Designing a minibinder for an exonuclease domain-containing protein from Bdelloidea

The target was an exonuclease domain-containing protein from Bdelloidea, with this sequence: MIGMDPIFAIDVETIVSPYGAKYINEIESLTQTLEICLAEGFIHSSENKEILISNLKKRININCLIEKYQCVIDDVKVLQQFDVDIYTDKDLFLAWIEARTGLHFQRSINELEMAQNKCNCIQSIL

The starting minibinder was: MDETLIKIISLISLLKAISSSSSSSSEETKEFLKKVHKPLRKAVRKWIEENGPNKEVDKIIDEIDD

Predicted starting complex, target first:
């Protein structure tokens, strides 16, 4: 039933994604694990580097689903700092592009809403 | 060569320009953006699934992002 209604989300409720609440605990767990992985000394092992990369990819996928696109962009940049080549991983490249185009759309809508609010304030003479 | 991708990204760039210069018709522009962004992003996804990662896509999007 939930899957049949995502395209008809109510405008009043579009600010909060219902899938965001579902994934909050998983993101928090991944974030705690990533804090350990980024701790001093952890990333000098190839095995530990692979754990870091795997957990970053998991967090990227979830943040794409819940439309937290700036978080996706930030995590992809961290992967690139550890010499991950996003041009050899189609799924990672897709997340990179989807996040940037999605963020662009979110910003465009926000700019239109802010302009509309200013216009309503001026034109609120009944 | 990649005319379809160029068209898609040009439309995204046009949508950004429209949203930035919008005035009294911002509600109509907002509804238009809501209608077209999903098909455009789906078209970009499909192109990448068929053609693989592409550095030119990055470059074009960098120019749009400001």
């Amino acid at each position: 039933m939930i899957g049949m209604d995502p395209i008809f989300a109510i405008d009043v409720e579009t600010i909060v994604s219902p899938y965001g609440a579902k994934y909050i605990n998983e993101i928090e767990s991944l974030t705690q694990t990533l804090e350990i992985c980024l701790a001093e000394g952890f990333i000098h092992s190839s095995e530990n580097k692979e754990i870091l990369i795997s957990n970053l990819k998991k967090r990227i996928n979830i943040n794409c689903l819940i439309e937290k696109y700036q978080c996706v962009i930030d995590d992809v940049k961290v992967l690139q700092q550890f010499d991950v080549d996003i041009y050899t991983d189609k799924d990672l490249f897709l997340a990179w592009i989807e996040a940037r185009t999605g963020l662009h759309f979110q910003r465009s809508i926000n700019e239109l809403e802010m302009a509309q609010n200013k216009c309503n304030c001026i034109q609120s003479i009944l | 060569m990649d005319e379809t991708l160029i068209k898609i990204i040009s439309l995204i760039s046009l949508l950004k320009a429209i949203s930035s210069s919008s005035s009294s018709s911002s509600e109509e522009t907002k509804e238009f953006l809501k209608k077209v962004h999903k098909p455009l992003r789906k078209a970009v996804r499909k192109w990448i699934e068929e053609n693989g990662p592409n550095k030119e896509v990055d470059k074009i999007i960098d120019e749009i992002d400001d």

Every structure and every effect on binding was predicted by computer, not measured.

We begin with His37Met and Ile61Arg. In the binder, His37 on helix 2 rested against target Phe105, and Ile61 on helix 3 against target Ile97 and Arg100. Here the pair sharply lowered predicted binding. No reliable complex emerged, but a positive charge beside target Arg100 was a plausible culprit.

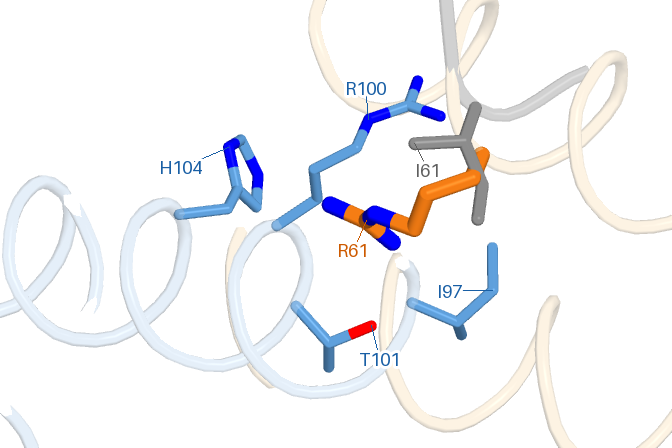
Ile61Arg near target Ile97 and Arg100, with the old side chain gray, the new one orange and target residues blue. These views use one predicted model apiece and draw its polar contacts as dashes; a bond that most other predictions lack is treated as absent in the text.

The second trial combined Arg41Gly, Ile48Val, Ile61Tyr and Asp62Glu. Arg41 hydrogen-bonded to target Tyr69 and the Glu98 backbone, Ile48 lay on target Phe93, Leu94 and Ile97, and Asp62, next to Ile61, formed a salt bridge with target Arg100. Given these mutations, predicted binding dropped. The pose was uncertain, and with four contacts altered, no single cause stood out.

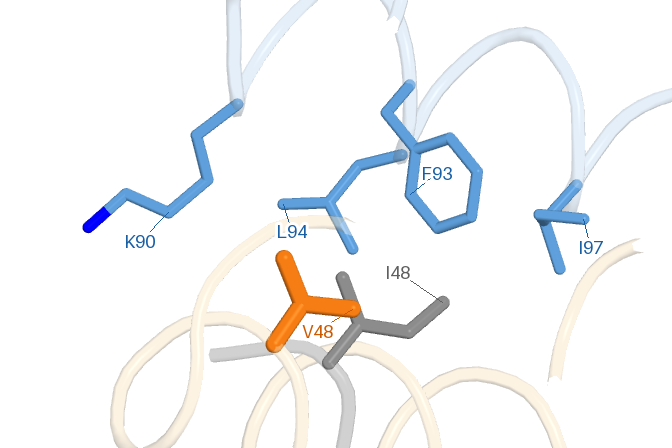
Ile48Val near target Phe93, Leu94 and Ile97.

Arg41His and Asp62Trp then replaced two of those same charged residues. The computed result was much weaker binding. Again there was no dependable pose. Histidine lacks arginine's reach and tryptophan cannot form a salt bridge, so either could have mattered.

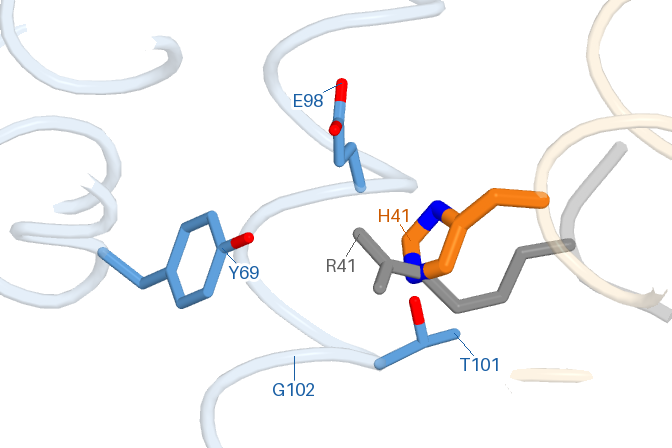
Arg41His near target Tyr69 and Glu98.

Asp58Ile came alone. On helix 3, Asp58 hydrogen-bonded to target Tyr87 and Trp96 and made a salt bridge with target Arg100. The mutation likely gave a poorer binder than the parent sequence, the best design so far. Its placement was unresolved, but isoleucine's side chain can make none of those polar bonds.

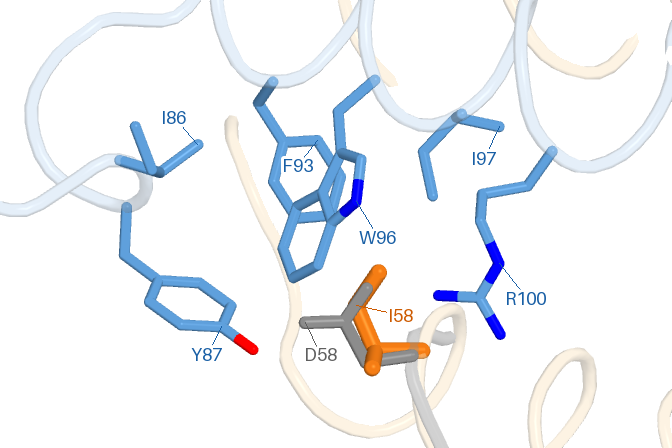
Asp58Ile near target Tyr87, Trp96 and Arg100.

Pro39Leu changed a helix 2 residue with no lasting target contact. This variant's predicted binding outperformed the parent sequence, and it became the new parent. Leu39 also stayed off the target, but binder Lys34, His37 and Val44 gained packing, while Arg41 lost hydrogen bonds. Proline disrupts helices, so removing it probably let helix 2 sit better.

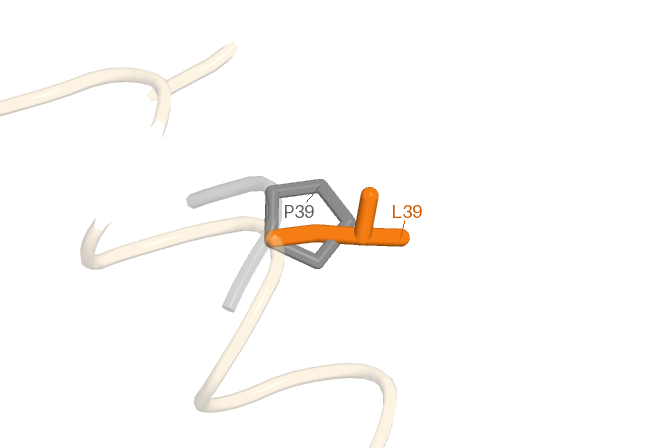
Pro39Leu, with no target residue close enough to draw.

Next came Leu33Arg, Val44Ala, Arg45Gln and Pro53Phe. Leu33 touched target Ser108, Ile109 and Leu112, Val44 touched target Ile97, Arg45 paired with target Glu98, and Pro53, in a loop, nestled against target Tyr87, Lys90 and Phe93. Here the mutations greatly lowered predicted binding. No trustworthy pose remained, perhaps because hydrophobic packing and a charge pair were disturbed together.

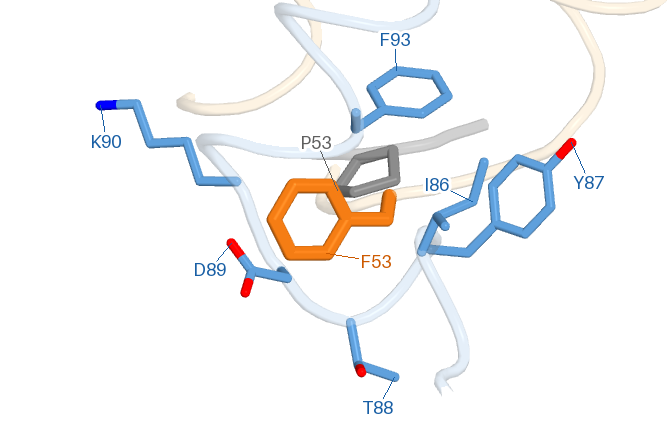
Pro53Phe near target Tyr87, Lys90 and Phe93.

Lys30Met replaced a helix 2 lysine that lay along target Ile109 and Leu112 and formed a salt bridge with target Glu113. Predicted binding stayed level, and the parent was kept. Methionine packed against all three, suggesting that a long side chain could serve without the charge.

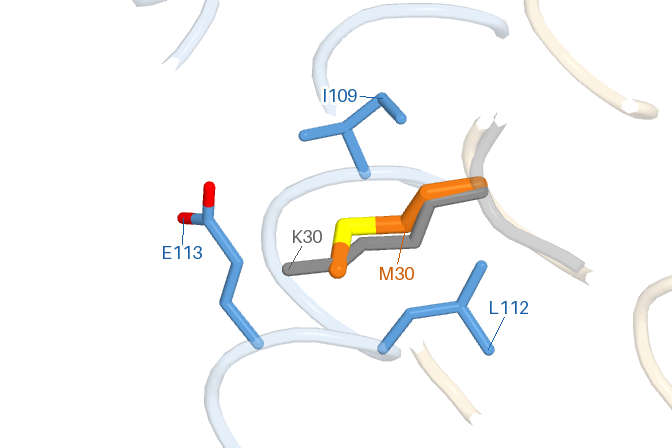
Lys30Met near target Ile109, Leu112 and Glu113, with the old binder laid onto the new pose.

Lys34Glu reversed the charge of a residue leaning on target Phe105. Computed binding was essentially unaltered, so the parent stayed. Glutamate leaned on the same ring, presumably through its carbon stem, which both side chains have.

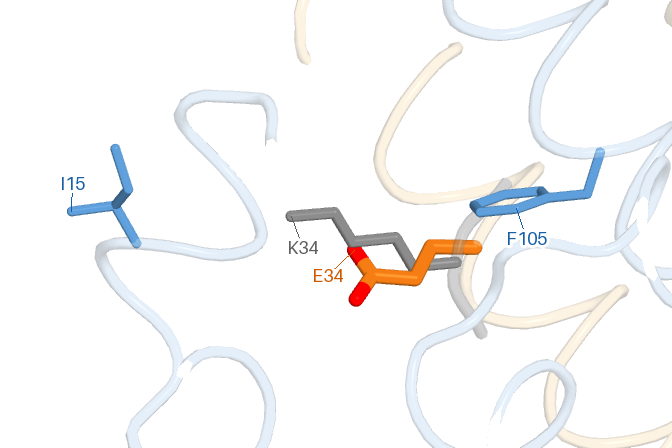
Lys34Glu near target Ile15 and Phe105.

Then came Leu5Met and Ile64Leu. Leu5, on helix 1, had no regular target contact, while Ile64, on helix 3, touched target His104. The pair likely made a better binder than the parent sequence, and both were carried forward. Met5 stayed away, Leu64 kept the histidine contact, and binder Val57 picked up target Phe93 and Ile97. Leucine favors helices more than isoleucine, which may have helped, though neither mutation was tested alone.

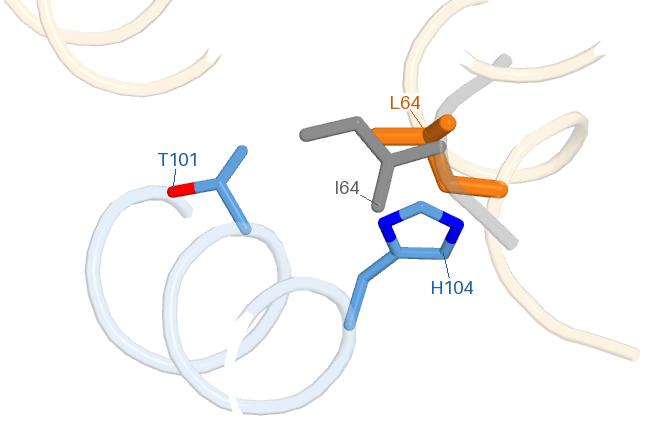
Ile64Leu near target Thr101 and His104.

Leu40Pro and Arg41Gln altered neighbors on helix 2. Leu40 packed against target Thr101, and Arg41 now had both its hydrogen bonds and a salt bridge to target Glu98. In the prediction, this variant fell far short of the parent sequence. Gln41 kept the hydrogen bonds but not the salt bridge, and Pro40 shifted to target Phe105. A proline within the helix may have distorted it, compounding the lost charge.

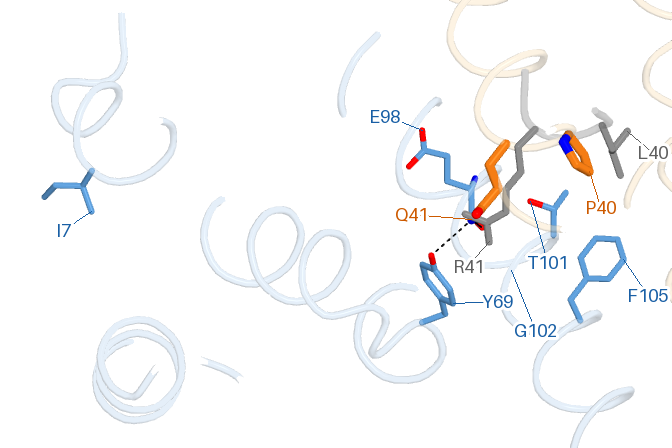
Arg41Gln and Leu40Pro near target Tyr69, Glu98, Thr101 and Phe105.

His37Thr shrank a residue that by now touched target Thr101 and Phe105. Here the mutation kept predicted binding steady and was not adopted. Threonine retained only Phe105, while binder Arg41 traded its salt bridge for a hydrogen bond to target Thr101. Histidine itself was apparently dispensable.

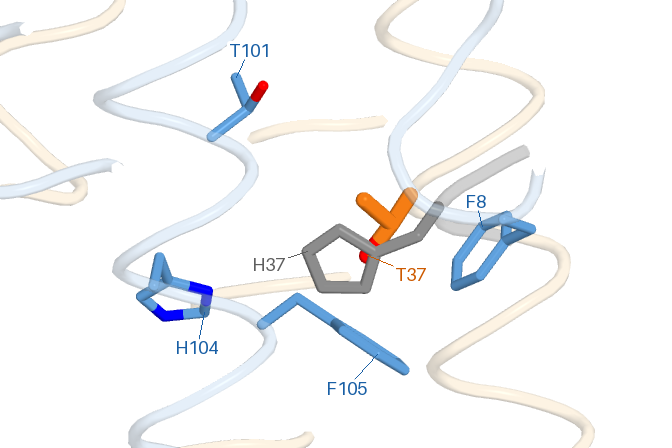
His37Thr near target Thr101 and Phe105.

Lys38Ala trimmed a helix 2 side chain with no persistent target contact. Predicted binding held level, leaving the parent in place. Alanine made no lasting contact either, and it suits a helix, so probably little was at stake.

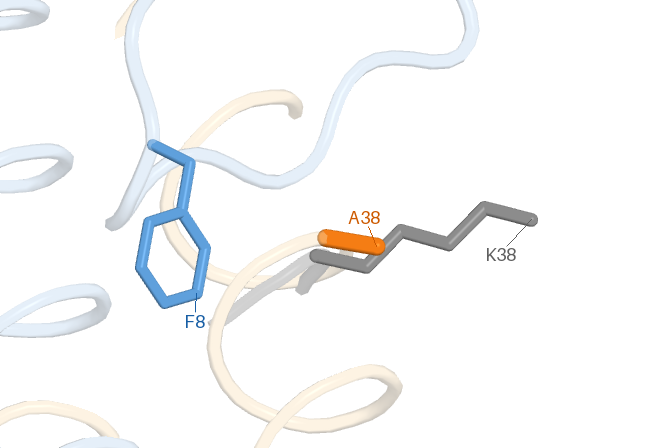
Lys38Ala near target Phe8.

Thr29Tyr, Leu33Met, His37Leu and Arg45Phe all fell on helix 2. The old residues met, respectively, target Leu112; Phe105, Ser108 and Ile109; Thr101 and Phe105; and Leu94 and Glu98. The calculation gave weaker binding. Tyr29 and Leu37 kept their partners, but Met33 lost target Ile109, and both salt bridges to target Glu98 vanished. Leaving that acid unpaired may have contributed.

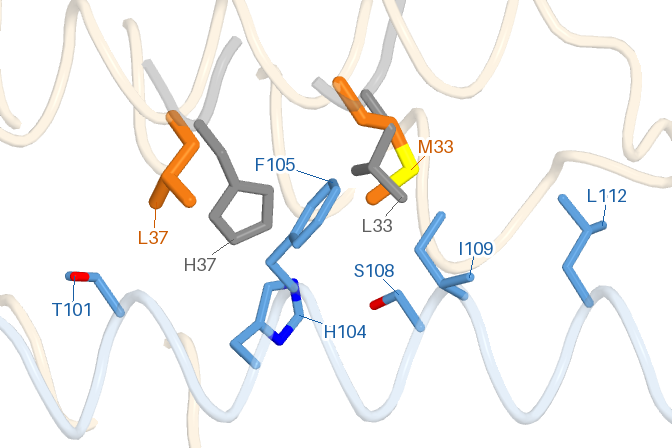
Leu33Met and His37Leu near target Thr101, Phe105, Ser108 and Ile109.

Ser26Ala, Lys30Gly, Leu33Phe and Pro53His followed. Ser26 had no stable contact, Lys30 and Leu33 shared target Ile109, and Pro53 sat on target Tyr87, Lys90 and Phe93. The result was likely a much poorer binder than the parent sequence. Ala26 and Gly30 only grazed the target, Phe33 held just target Phe105, and His53 had no firm partner. Packing seemed to have loosened at both ends of the interface.

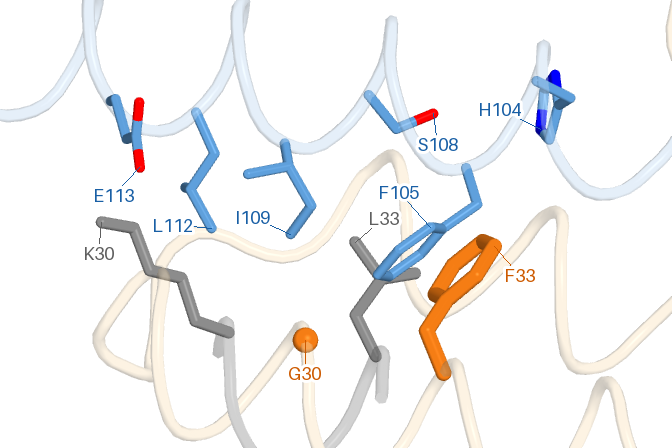
Leu33Phe and Lys30Gly near target Phe105, Ile109 and Leu112.

Thr29Lys, His37Tyr, Ile61Val and Asp65Tyr spanned two helices. Thr29 touched target Leu112, His37 target Thr101 and Phe105, and Ile61 target Ile97, Arg100 and Thr101, while Asp65 paired with target Arg100. This variant was predicted to outperform the parent sequence, and all four mutations were kept. Lys29 and Val61 preserved the old contacts, and Tyr37 added target Gly102. Tyr65 packed on target Arg100 and His104 and hydrogen-bonded to the backbone there. The broader aromatic coverage may explain the gain, but no mutation was isolated.

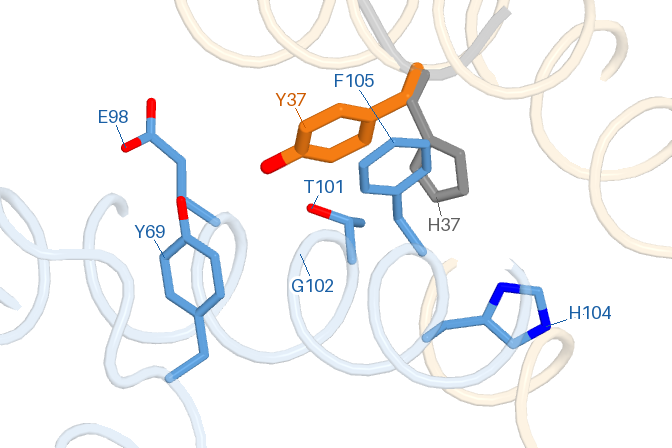
His37Tyr near target Thr101, Gly102 and Phe105.

The next trial made Glu27Asp, Val44Ala, Leu64Ile and Tyr65Phe. Glu27 brushed target Gln116, Val44 touched target Ile97, Leu64 touched target Thr101 and His104, and Tyr65 had the contacts just described. Here the mutations lowered predicted binding. Asp27 gained a hydrogen bond to target Gln116, but Ala44 and Ile64 lost steady contact, and Phe65, lacking the hydroxyl, kept only packing on target His104. Those losses presumably outweighed the new bond.

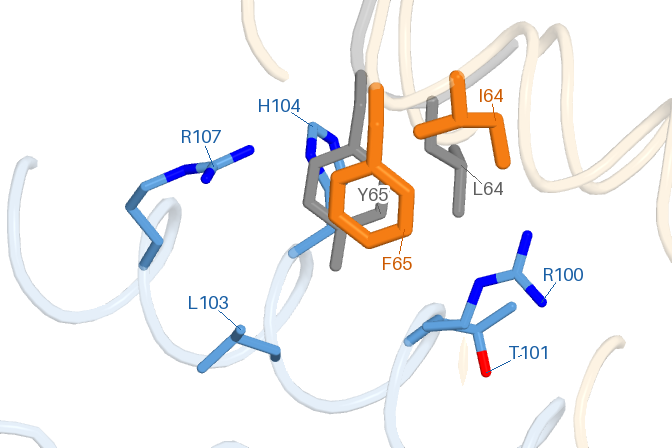
Tyr65Phe and Leu64Ile near target Arg100, Thr101 and His104.

Asp58Val returned to the aspartate bonded to target Tyr87, Trp96 and Arg100. Given this mutation, predicted binding dropped. Valine packed on target Phe93 and Trp96 but made no polar bonds. As with isoleucine, a hydrocarbon side chain seemed a poor substitute for the carboxylate.

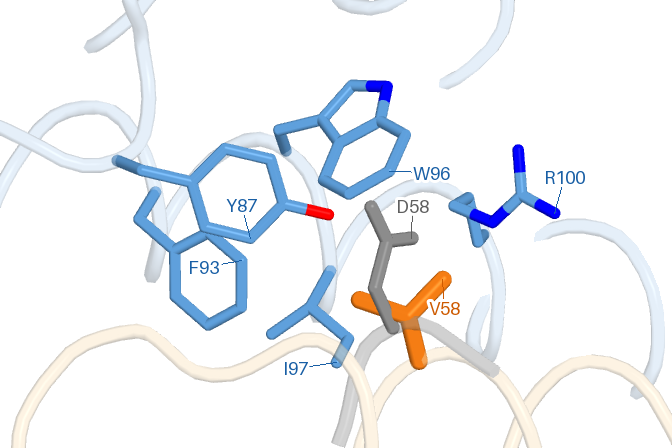
Asp58Val near target Tyr87, Phe93, Trp96 and Arg100.

Lys30Met was then paired with Asp58Val. Lys30 now hydrogen-bonded to target Gln116 besides lying on Ile109 and Leu112, and Asp58 held its usual partners. Computed binding was weaker. Both replacements packed against the target, but their polar bonds were gone. Since Lys30Met had been neutral in an earlier parent, Asp58Val was the likelier cause.

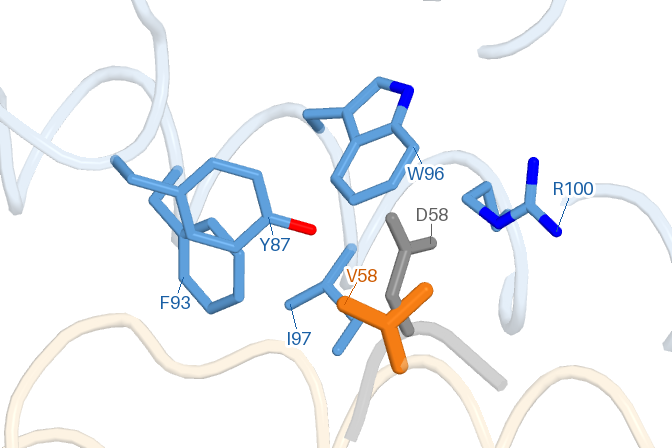
Asp58Val near target Tyr87, Trp96 and Arg100, in the variant also carrying Lys30Met.

Val61Ile and Asp62Ser changed two residues that met target Arg100, the valine by packing and the aspartate through a salt bridge. Together they likely gave a poorer binder than the parent sequence. Ile61 kept the valine's partners, while Ser62 offered the arginine only a hydrogen bond. The missing charge was a reasonable suspect, although the larger isoleucine could also have mattered.

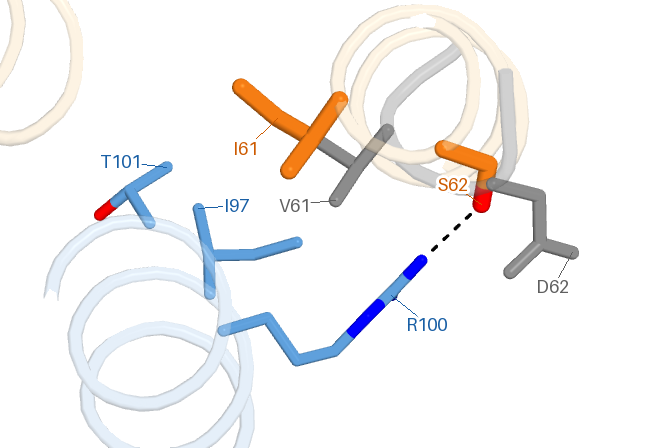
Val61Ile and Asp62Ser near target Ile97, Arg100 and Thr101.

The best design overall therefore carried Leu5Met, Thr29Lys, His37Tyr, Pro39Leu, Ile61Val, Ile64Leu and Asp65Tyr. It had a confidently modelled interface and was predicted to bind far better than the start: MDETMIKIISLISLLKAISSSSSSSSEEKKEFLKKVYKLLRKAVRKWIEENGPNKEVDKIVDELYD

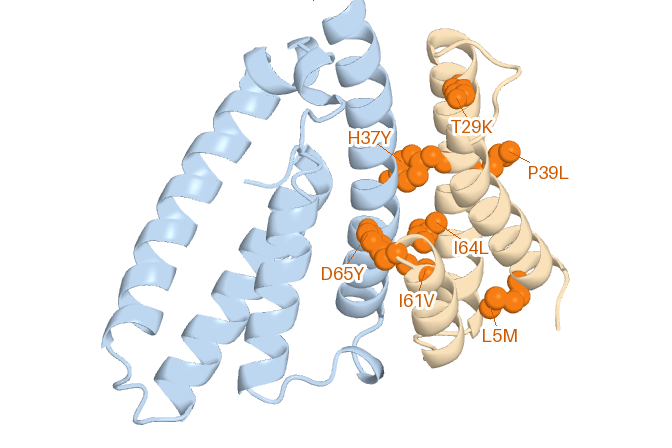
The final complex, with the target pale blue, the binder pale orange and side chains that differ from the start as orange spheres.

So what did the predictions favor against this target? They favored two binder helices laying nonpolar side chains along its helical surface. Binder Val44, Ile48, Pro53, Val57 and Val61 covered the patch around target Phe93, Leu94 and Ile97, while binder Leu33 and Tyr37 met target Phe105. Binder Leu64 and Tyr65 covered target His104, with the tyrosine also reaching the target backbone.

Around that packing, they favored complementary charges: aspartates at binder positions 58 and 62 for target Arg100, and arginines at 41 and 45 for target Glu98. Asp58 had the clearest support, since the others were only changed in combination. Binder positions 30, 34 and 38 tolerated the single substitutions tried, and 37 accepted threonine.

The predictions argued against nonpolar replacements for Asp58 and proline within helix 2, and more tentatively against large side chains at binder position 61 or stripping the charges that faced target Glu98 and Arg100.